User: The target is a DUF86 domain-containing protein: MRRDIKLYVNDILDAILAIEKFVEGMNFEKFKRDDKTSSAVIRKFEIIGEATKHIPDEIRQKYPNIPWKEMAGFRDKLIHFYFGIKYELVWNTIKIELPELKNKIEKVLKELGGE

The starting nanobody, numbered sequentially along its chain, is: QVQLQESGGGLVQPGSSLRLSCAASGFTFSSYQMHWVRQAPGKGPEWVSIIDGKGSNTNYATSVKGRFSISRDNPSKTLYLQMNSLRPEDSAVYYCARPRRELNLLGFVLGDSLYRGQGTQVTVSS

Predicted starting complex, target first:
Amino acid sequence: MRRDIKLYVNDILDAILAIEKFVEGMNFEKFKRDDKTSSAVIRKFEIIGEATKHIPDEIRQKYPNIPWKEMAGFRDKLIHFYFGIKYELVWNTIKIELPELKNKIEKVLKELGGE
Amino acid sequence: QVQLQESGGGLVQPGSSLRLSCAASGFTFSSYQMHWVRQAPGKGPEWVSIIDGKGSNTNYATSVKGRFSISRDNPSKTLYLQMNSLRPEDSAVYYCARPRRELNLLGFVLGDSLYRGQGTQVTVSS
Repeated sequence: MRRDIKLYVNDILDAILAIEKFVEGMNFEKFKRDDKTSSAVIRKFEIIGEATKHIPDEIRQKYPNIPWKEMAGFRDKLIHFYFGIKYELVWNTIKIELPELKNKIEKVLKELGGE
Repeated sequence: QVQLQESGGGLVQPGSSLRLSCAASGFTFSSYQMHWVRQAPGKGPEWVSIIDGKGSNTNYATSVKGRFSISRDNPSKTLYLQMNSLRPEDSAVYYCARPRRELNLLGFVLGDSLYRGQGTQVTVSS
């Protein structure tokens, strides 16, 4: 159902907004030392991944510039690197890629809602 | 086709500076985050730095933070790495790299979708 798709897209957006709030006012060194915050961030990426798995291929193909496959597998990649978790890479994702992903997800939600 | 050409390497003394350049063609340069990676003899690749498509956000590996500066000039499709206070341990082949997608989301850690050039040698020797 298109209504269900909008709920999953909104779950993705809400998780992105939560990550931004969690790291507000932090630099990388503070983030690296803050186990509570970094664990919460990882949990939000898990939510993004689970919600993304429910986005049908029809929608994914309409928005080919959104990295749906990478979003869906994000948690598994973080866990795979746990013994050598590269906090730099998580931080780069948050600071460099997440703002543009947010804008693209907002566009998807608007276009689904404007119908 | 994606083409990346690194230049500006050389043999220098410790404490010296070098500026590396990377000429890009075959894609919309301003749409992609860009990276510098390096590889010393007998070691695996080491990520050095990232810059977003607009040039507004950067980050660095802890080993180079405060000494290296990444920048880009989108009109000329050129990526730069200013390396100051060079040390012998900075000796490596330096590559500029482009991820497969405009948004990468840790995709470059998979290793199999990065475009890079042939690299430029930096040797820091007393």

All structures, and every verdict on whether an edit raises, lowers or preserves binding, are computed rather than measured.

Do Arg101Lys, Asn104Phe and Leu105Asp together impair this binder's binding to the target?

Expert: Yes, predicted binding is severely impaired. In the starting binder's CDR3 loop, Leu105 nestles against target Pro67, Met71, Phe74 and Leu101, Arg101 forms a salt bridge with target Glu70, and the Asn104 backbone hydrogen-bonds to target Glu97. The mutant cannot be placed reliably. Putting a charged aspartate in a hydrophobic pocket is a likely cause, though the other edits may contribute.

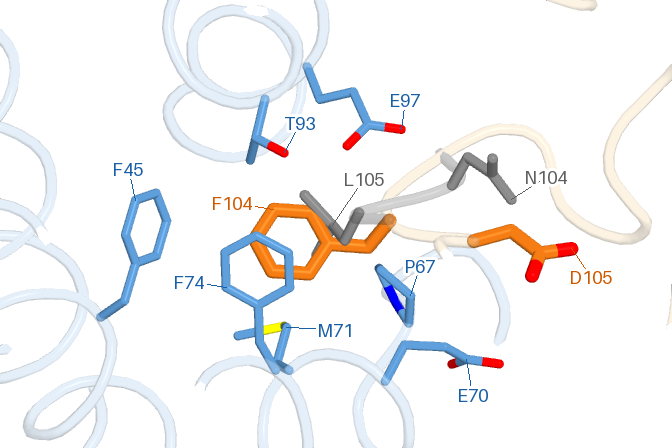
Asn104Phe and Leu105Asp near target Pro67, Met71, Phe74 and Glu97, with old side chains gray, new ones orange and target residues blue. Here and below, any dashes link polar atoms that lie close in one sampled model; a bond that most other predictions lack is treated as absent in the text.

User: Is binding diminished in the mutant with Arg100Tyr, Leu103Asn and Val109Trp?

Expert: Yes, it is predicted to be greatly diminished, and no dependable pose emerges. The edits remove the binder Arg100 charge that pairs with target Glu70, make Leu103 polar where it meets target Pro67 and Leu101, and enlarge Val109 beside target Phe81 and Leu89. Any of these could disrupt the fit.

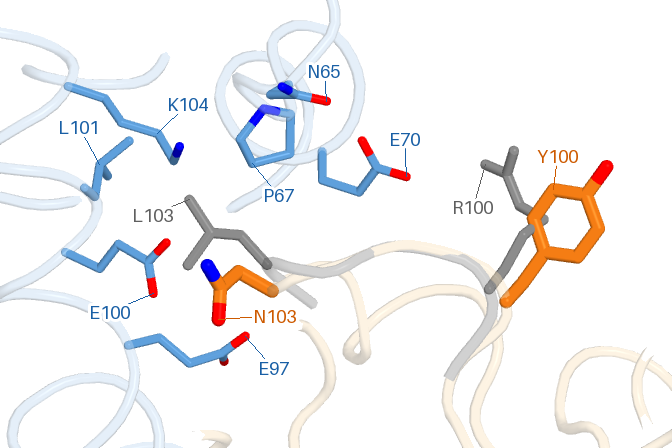
Leu103Asn and Arg100Tyr, laid onto the earlier design's pose, near target Pro67, Glu70 and Leu101.

User: How would Gln33Lys with Leu105Trp change the binder's engagement with the target?

Expert: The pair weakens predicted engagement and leaves the binder's placement uncertain. Gln33, in CDR1, starts out hydrogen-bonded to target Glu97. Lysine could in principle pair with that acid, so suspicion falls more on tryptophan being too bulky for the pocket holding binder Leu105, but neither edit is isolated.

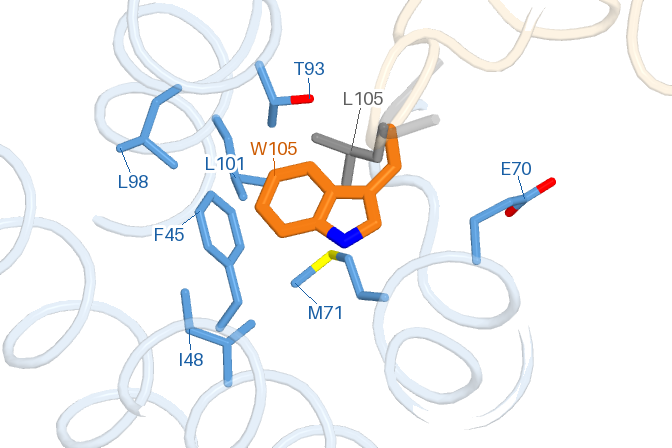
Leu105Trp among target Phe45, Met71, Thr93 and Leu101.

User: Is the Leu103Ser mutant predicted to be the better binder?

Expert: No, it is predicted to be far worse. Binder Leu103 lies against target Pro67, Glu97, Glu100, Leu101 and Lys104, and with serine there is no convincing pose. Leucine probably covers both the hydrophobic residues and the carbon stems of the charged ones, which a small polar side chain cannot do.

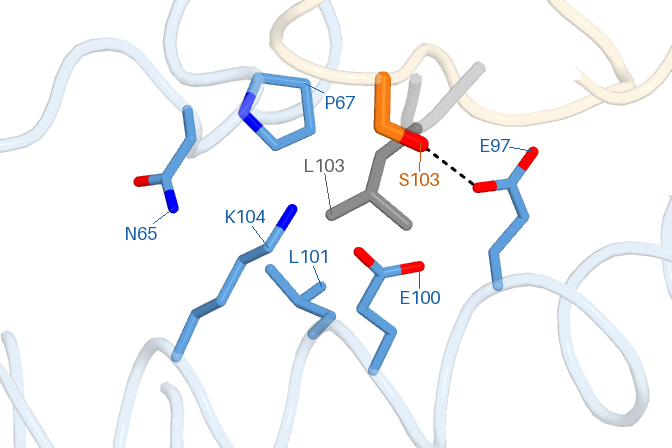
Leu103Ser beside target Pro67, Glu97, Glu100, Leu101 and Lys104.

User: Does Val109Leu tend to improve or spoil binding?

Expert: It tends to improve predicted binding, and this mutant becomes the running best. Binder Val109 rests on target Phe81 and Leu89, whereas the leucine makes no consistent contact, so its own contacts do not explain the gain. Binder Leu106 now reaches target Phe45, suggesting that CDR3 settles differently.

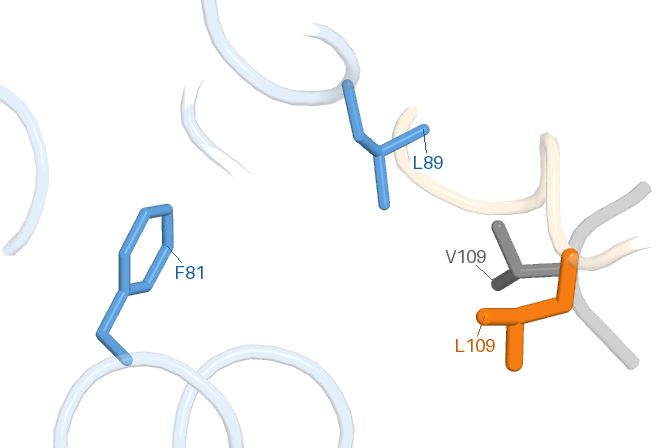
Val109Leu near target Phe81 and Leu89.

User: Do Ile50Gln and Arg101Glu impair binding?

Expert: Yes, modelled binding is badly impaired, with no trustworthy pose. In the running best, Ile50 in CDR2 contacts target Ile96, while Arg101 hydrogen-bonds to the backbone of target Pro64, lies on Pro67 and pairs with Glu70. Glutamate probably turns that attraction into repulsion, and glutamine suits the hydrophobic contact poorly.

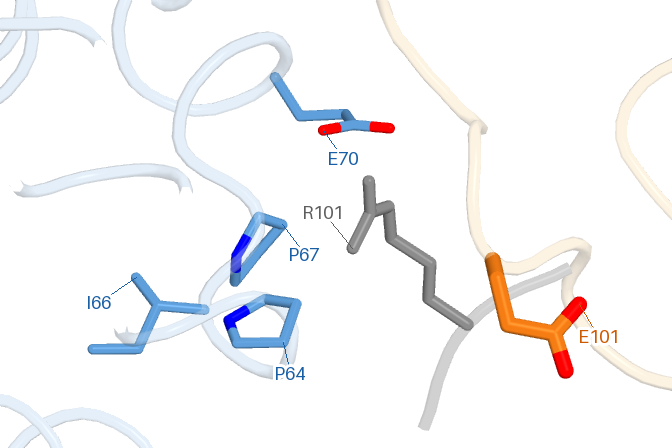
Arg101Glu, laid onto the earlier design's pose, near target Pro64, Pro67 and Glu70.

User: Is binding diminished with Asp52Asn, Leu103Gly and Leu106Thr?

Expert: Yes, sharply so in the prediction, which finds no reliable arrangement. Binder Asp52 only grazes target Ile96, so the leucines seem the likelier losses. Glycine removes the side chain at 103, and threonine shortens binder Leu106, which sits among target Phe45, Phe74, Leu78, Leu89 and Val90.

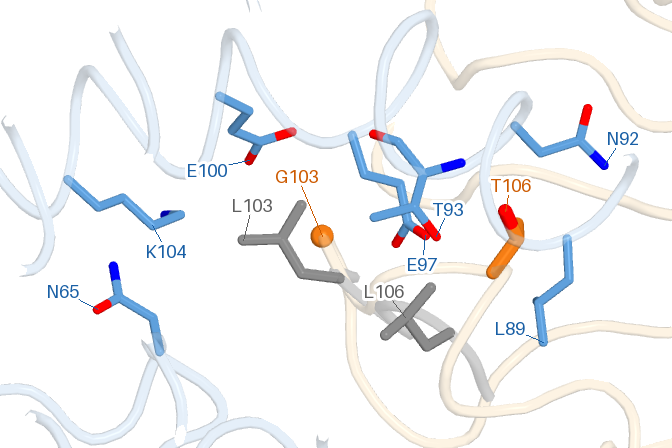
Leu106Thr and Leu103Gly, laid onto the earlier design's pose, near target Leu89, Thr93, Glu97 and Lys104.

User: How would Leu103Val with Gly107Ile change engagement?

Expert: Computed engagement weakens greatly, and the pose becomes uncertain. Valine is hydrophobic but may be too short to span target Pro67, Leu101 and Lys104 as binder Leu103 does. Binder Gly107 only brushes target Lys77 and Leu89, and the effect of enlarging it cannot be separated here.

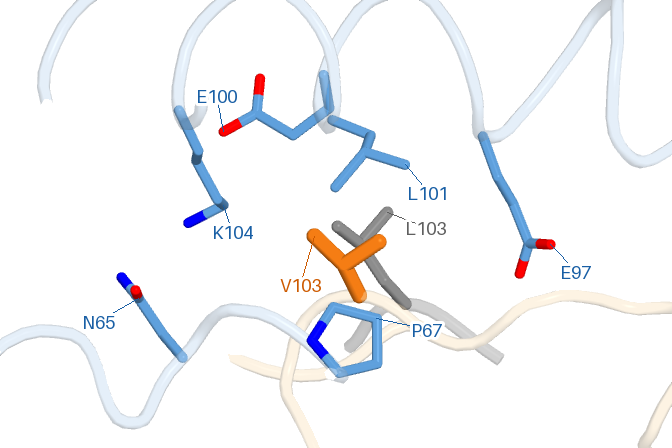
Leu103Val beside target Pro67, Leu101 and Lys104.

User: Is the mutant with Phe108Asp and Leu109Val predicted to be the better binder?

Expert: Yes, it is predicted better and becomes the running best, with the original valine back at 109. Binder Phe108 leans on target Leu89 and Asn92, whereas Asp108 just grazes target Lys77, and Val109 lightly touches target Ile85 and Leu89. An acid near lysine may help, but these contacts do not really explain the gain.

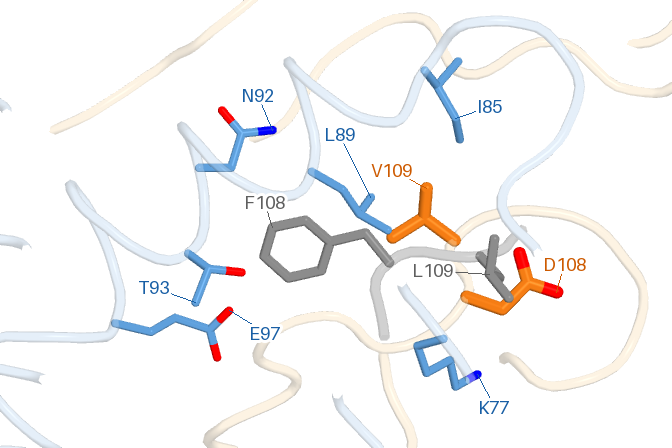
Phe108Asp and Leu109Val near target Lys77, Ile85, Leu89 and Asn92.

User: Do Ile50Val, Leu103Ile and Leu105Tyr tend to improve or spoil binding?

Expert: They tend to spoil predicted binding, by a wide margin. Binder Val50 keeps target Ile96 but loses Asn92, and binder Ile103 retains only target Pro67. Binder Tyr105 reaches target Phe45 and Met71 but gives up Phe74 and the backbone hydrogen bonds to Thr93 and Glu97. The larger ring may displace the loop.

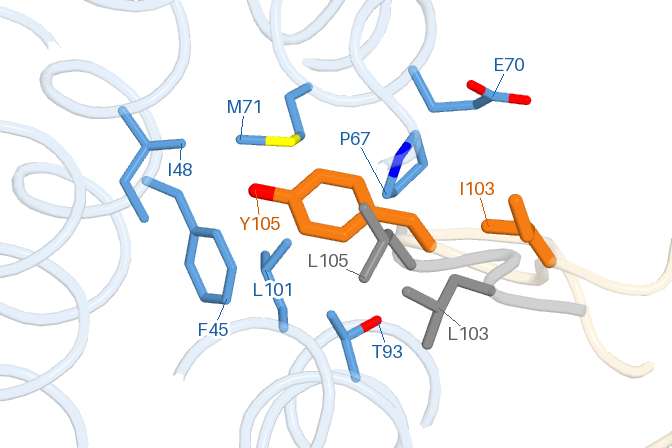
Leu105Tyr and Leu103Ile among target Phe45, Pro67, Met71 and Thr93.

User: How would Asn57Phe, Asn104Gln and Gly107Ile change engagement?

Expert: They strengthen predicted engagement, and all three enter the running best. In CDR2, Asn57 contacts only target Ile96, while phenylalanine spreads across target Trp91, Asn92, Lys95 and Ile96. Binder Gln104 keeps the backbone bond to target Glu97, and Ile107 makes only glancing contacts. Elsewhere, binder Thr62 gains a hydrogen bond to target Lys32, while binder Gln33 loses its bond to target Glu97. The aromatic packing is a plausible source of the gain, though it is not tested alone.

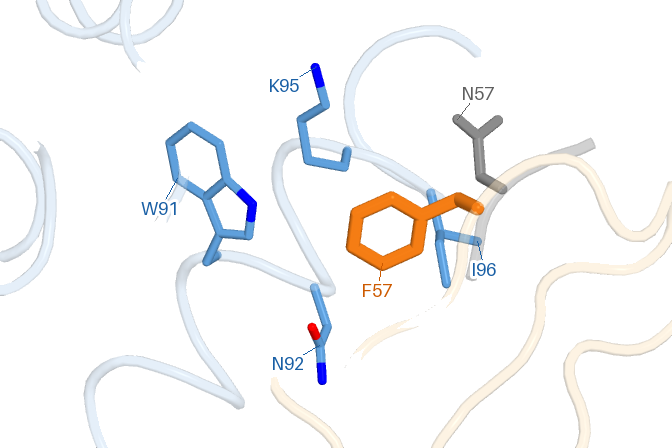
Asn57Phe beside target Trp91, Asn92, Lys95 and Ile96.

User: Does Gln33Ser impair binding?

Expert: Yes, predicted binding is impaired. Both side chains merely skim target Ile96 and Glu97. With serine, however, binder Gln104 and Leu105 lose their backbone bonds to target Glu97, and Leu105 leaves target Met71. Glutamine may therefore help hold CDR3 in position.

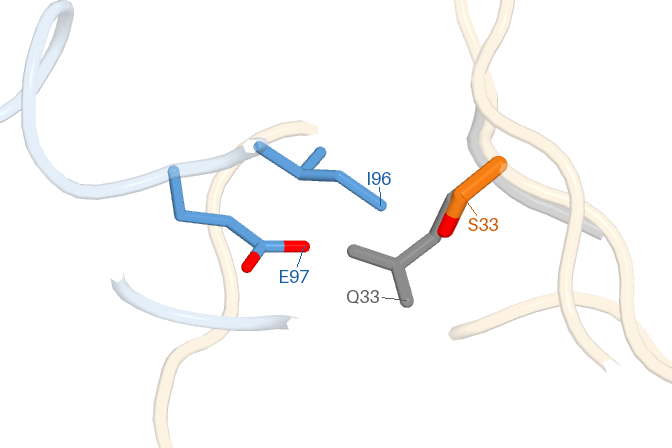
Gln33Ser near target Ile96 and Glu97.

User: Is binding diminished with Leu103Ile, Ile107Leu and Leu110Asp?

Expert: Yes, it is expected to diminish. Binder Ile103 loses target Leu101, and Leu107 remains peripheral. Binder Asp110 trades packing against target Tyr82 and Ile85 for a salt bridge with target Lys86. The new charge pair apparently does not repay the lost hydrophobic contacts.

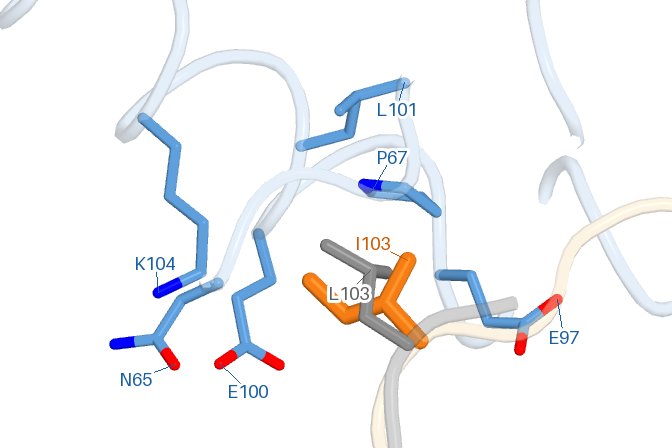
Leu103Ile beside target Pro67, Glu97, Leu101 and Lys104.

User: Is the mutant with Arg101Met, Gln104Ile and Val109Arg predicted to be better?

Expert: No, it is predicted to be much worse. Binder Met101 touches target Asn65 and Pro67 but cannot reproduce arginine's bonds to target Pro64 and Glu70. Binder Ile104 preserves the backbone bond to target Glu97, while Arg109 gives up valine's contact with target Leu89. The losses at 101 and 109 are the likelier causes.

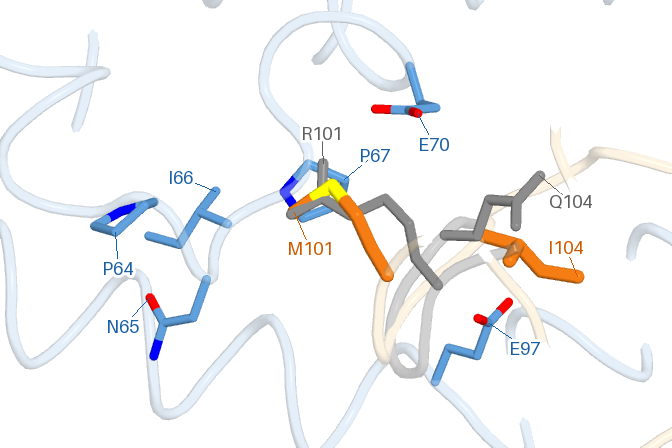
Arg101Met and Gln104Ile near target Pro64, Pro67, Glu70 and Glu97.

User: Does Gln104Leu tend to improve or spoil binding?

Expert: It seems to do neither in the prediction, so the running best keeps Gln104. Leucine adds contact with target Glu70 and retains the hydrogen bond to target Glu97. That bond uses the binder's backbone, which probably explains why the swap is tolerated.

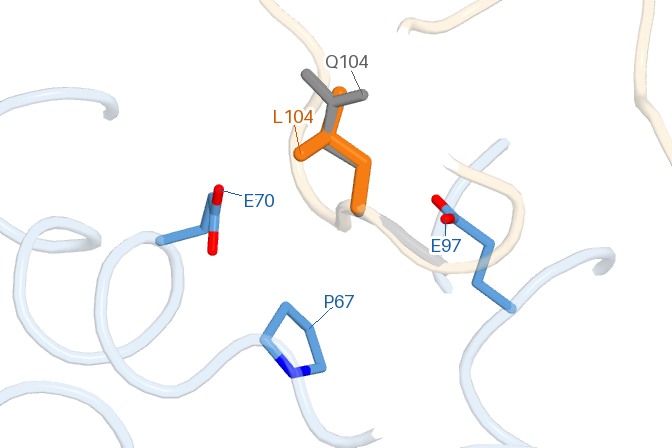
Gln104Leu near target Pro67, Glu70 and Glu97.

User: Do Gln33His, Ile50Val and Asn59Ile impair binding?

Expert: Yes, computed binding is heavily impaired. Binder His33 gains packing against target Ile96 and Glu97, but Val50 loses target Asn92. Binder Ile59 replaces a hydrogen bond to target Asn92 with packing against Trp91, Asn92 and Ile96, while binder Phe57 loses the first two of those. Isoleucine may compete with the ring for the same surface.

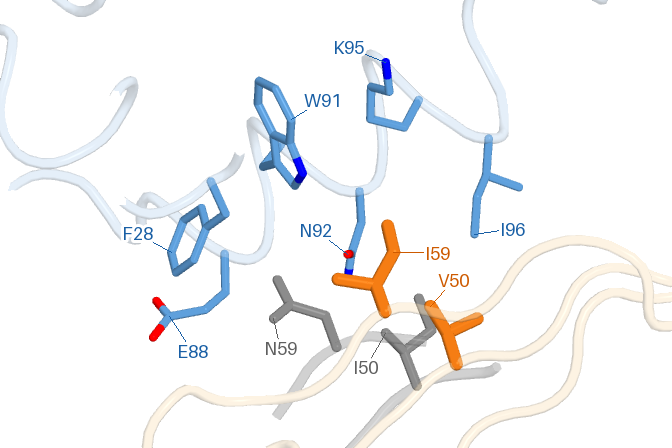
Asn59Ile and Ile50Val near target Trp91, Asn92 and Ile96.

User: Is binding diminished with Gln33Tyr and Ile107Arg?

Expert: Yes, predicted binding falls steeply. Both binder positions previously make only light contact, and now Tyr33 hydrogen-bonds to target Glu97 and Arg107 pairs with target Glu70. However, binder Trp47 leaves target Ile85, and binder Thr62 and Leu106 lose hydrogen bonds to target Lys32 and Lys77, respectively. Binder Glu102 also approaches the like charge of target Glu100. The larger side chains may shift the whole binder.

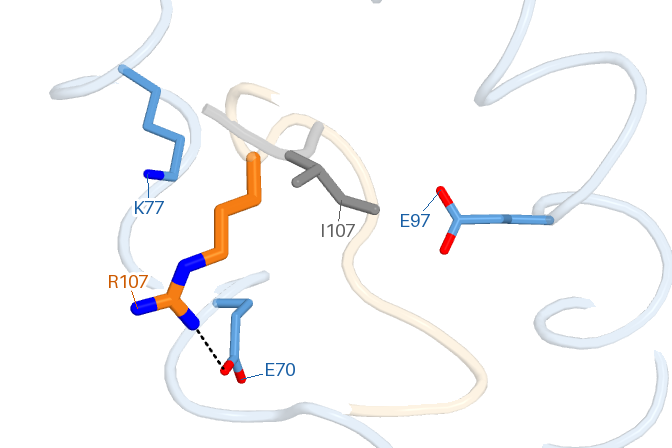
Ile107Arg near target Glu70, Lys77 and Glu97.

User: How would Phe57Leu with Val109Leu change engagement?

Expert: They weaken modelled engagement. Binder Leu57 only brushes target Ile96, giving up the ring's contacts with Trp91, Asn92 and Lys95. Binder Leu109 meets target Leu89 as valine does. Since Val109Leu helps in an earlier setting, the missing ring is the more probable cause.

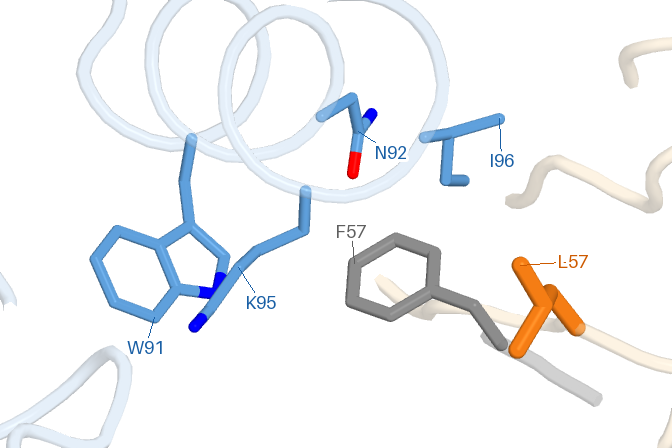
Phe57Leu beside target Trp91, Asn92, Lys95 and Ile96.

User: Which design is best overall?

Expert: The one carrying Asn57Phe, Asn104Gln, Gly107Ile and Phe108Asp is predicted to bind far better than the start, with a confidently modelled interface. Its sequence is: QVQLQESGGGLVQPGSSLRLSCAASGFTFSSYQMHWVRQAPGKGPEWVSIIDGKGSFTNYATSVKGRFSISRDNPSKTLYLQMNSLRPEDSAVYYCARPRRELQLLIDVLGDSLYRGQGTQVTVSS

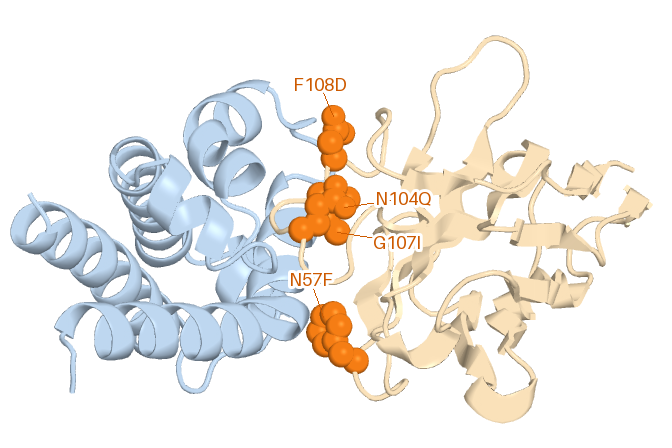
The whole final complex, with the target pale blue, the binder pale orange and side chains that differ from the start as orange spheres.

User: What does this target want from a binder?

Expert: The predictions favor leucines at binder positions 103, 105 and 106, covering the target's hydrophobic surface around Pro67, Phe74, Leu78 and Leu101, with the loop's backbone bonded to target Thr93 and Glu97. Beside them, they favor arginine at binder 101 to pair with target Glu70. On the target's Trp91, Asn92 and Ile96 patch, they favor an aromatic ring at binder 57, isoleucine at 50 and a hydrogen-bonding asparagine at 59. Binder Gln33 appears to support CDR3, while position 104 accepts glutamine or leucine.

They argue against shrinking or reshaping binder Leu103, putting charge or large rings at 105, losing arginine at 101, and adding salt bridges at the expense of existing contacts. Single edits support the preferences at 33 and 103 and the tolerance at 104, while the rest are inferred from combined edits.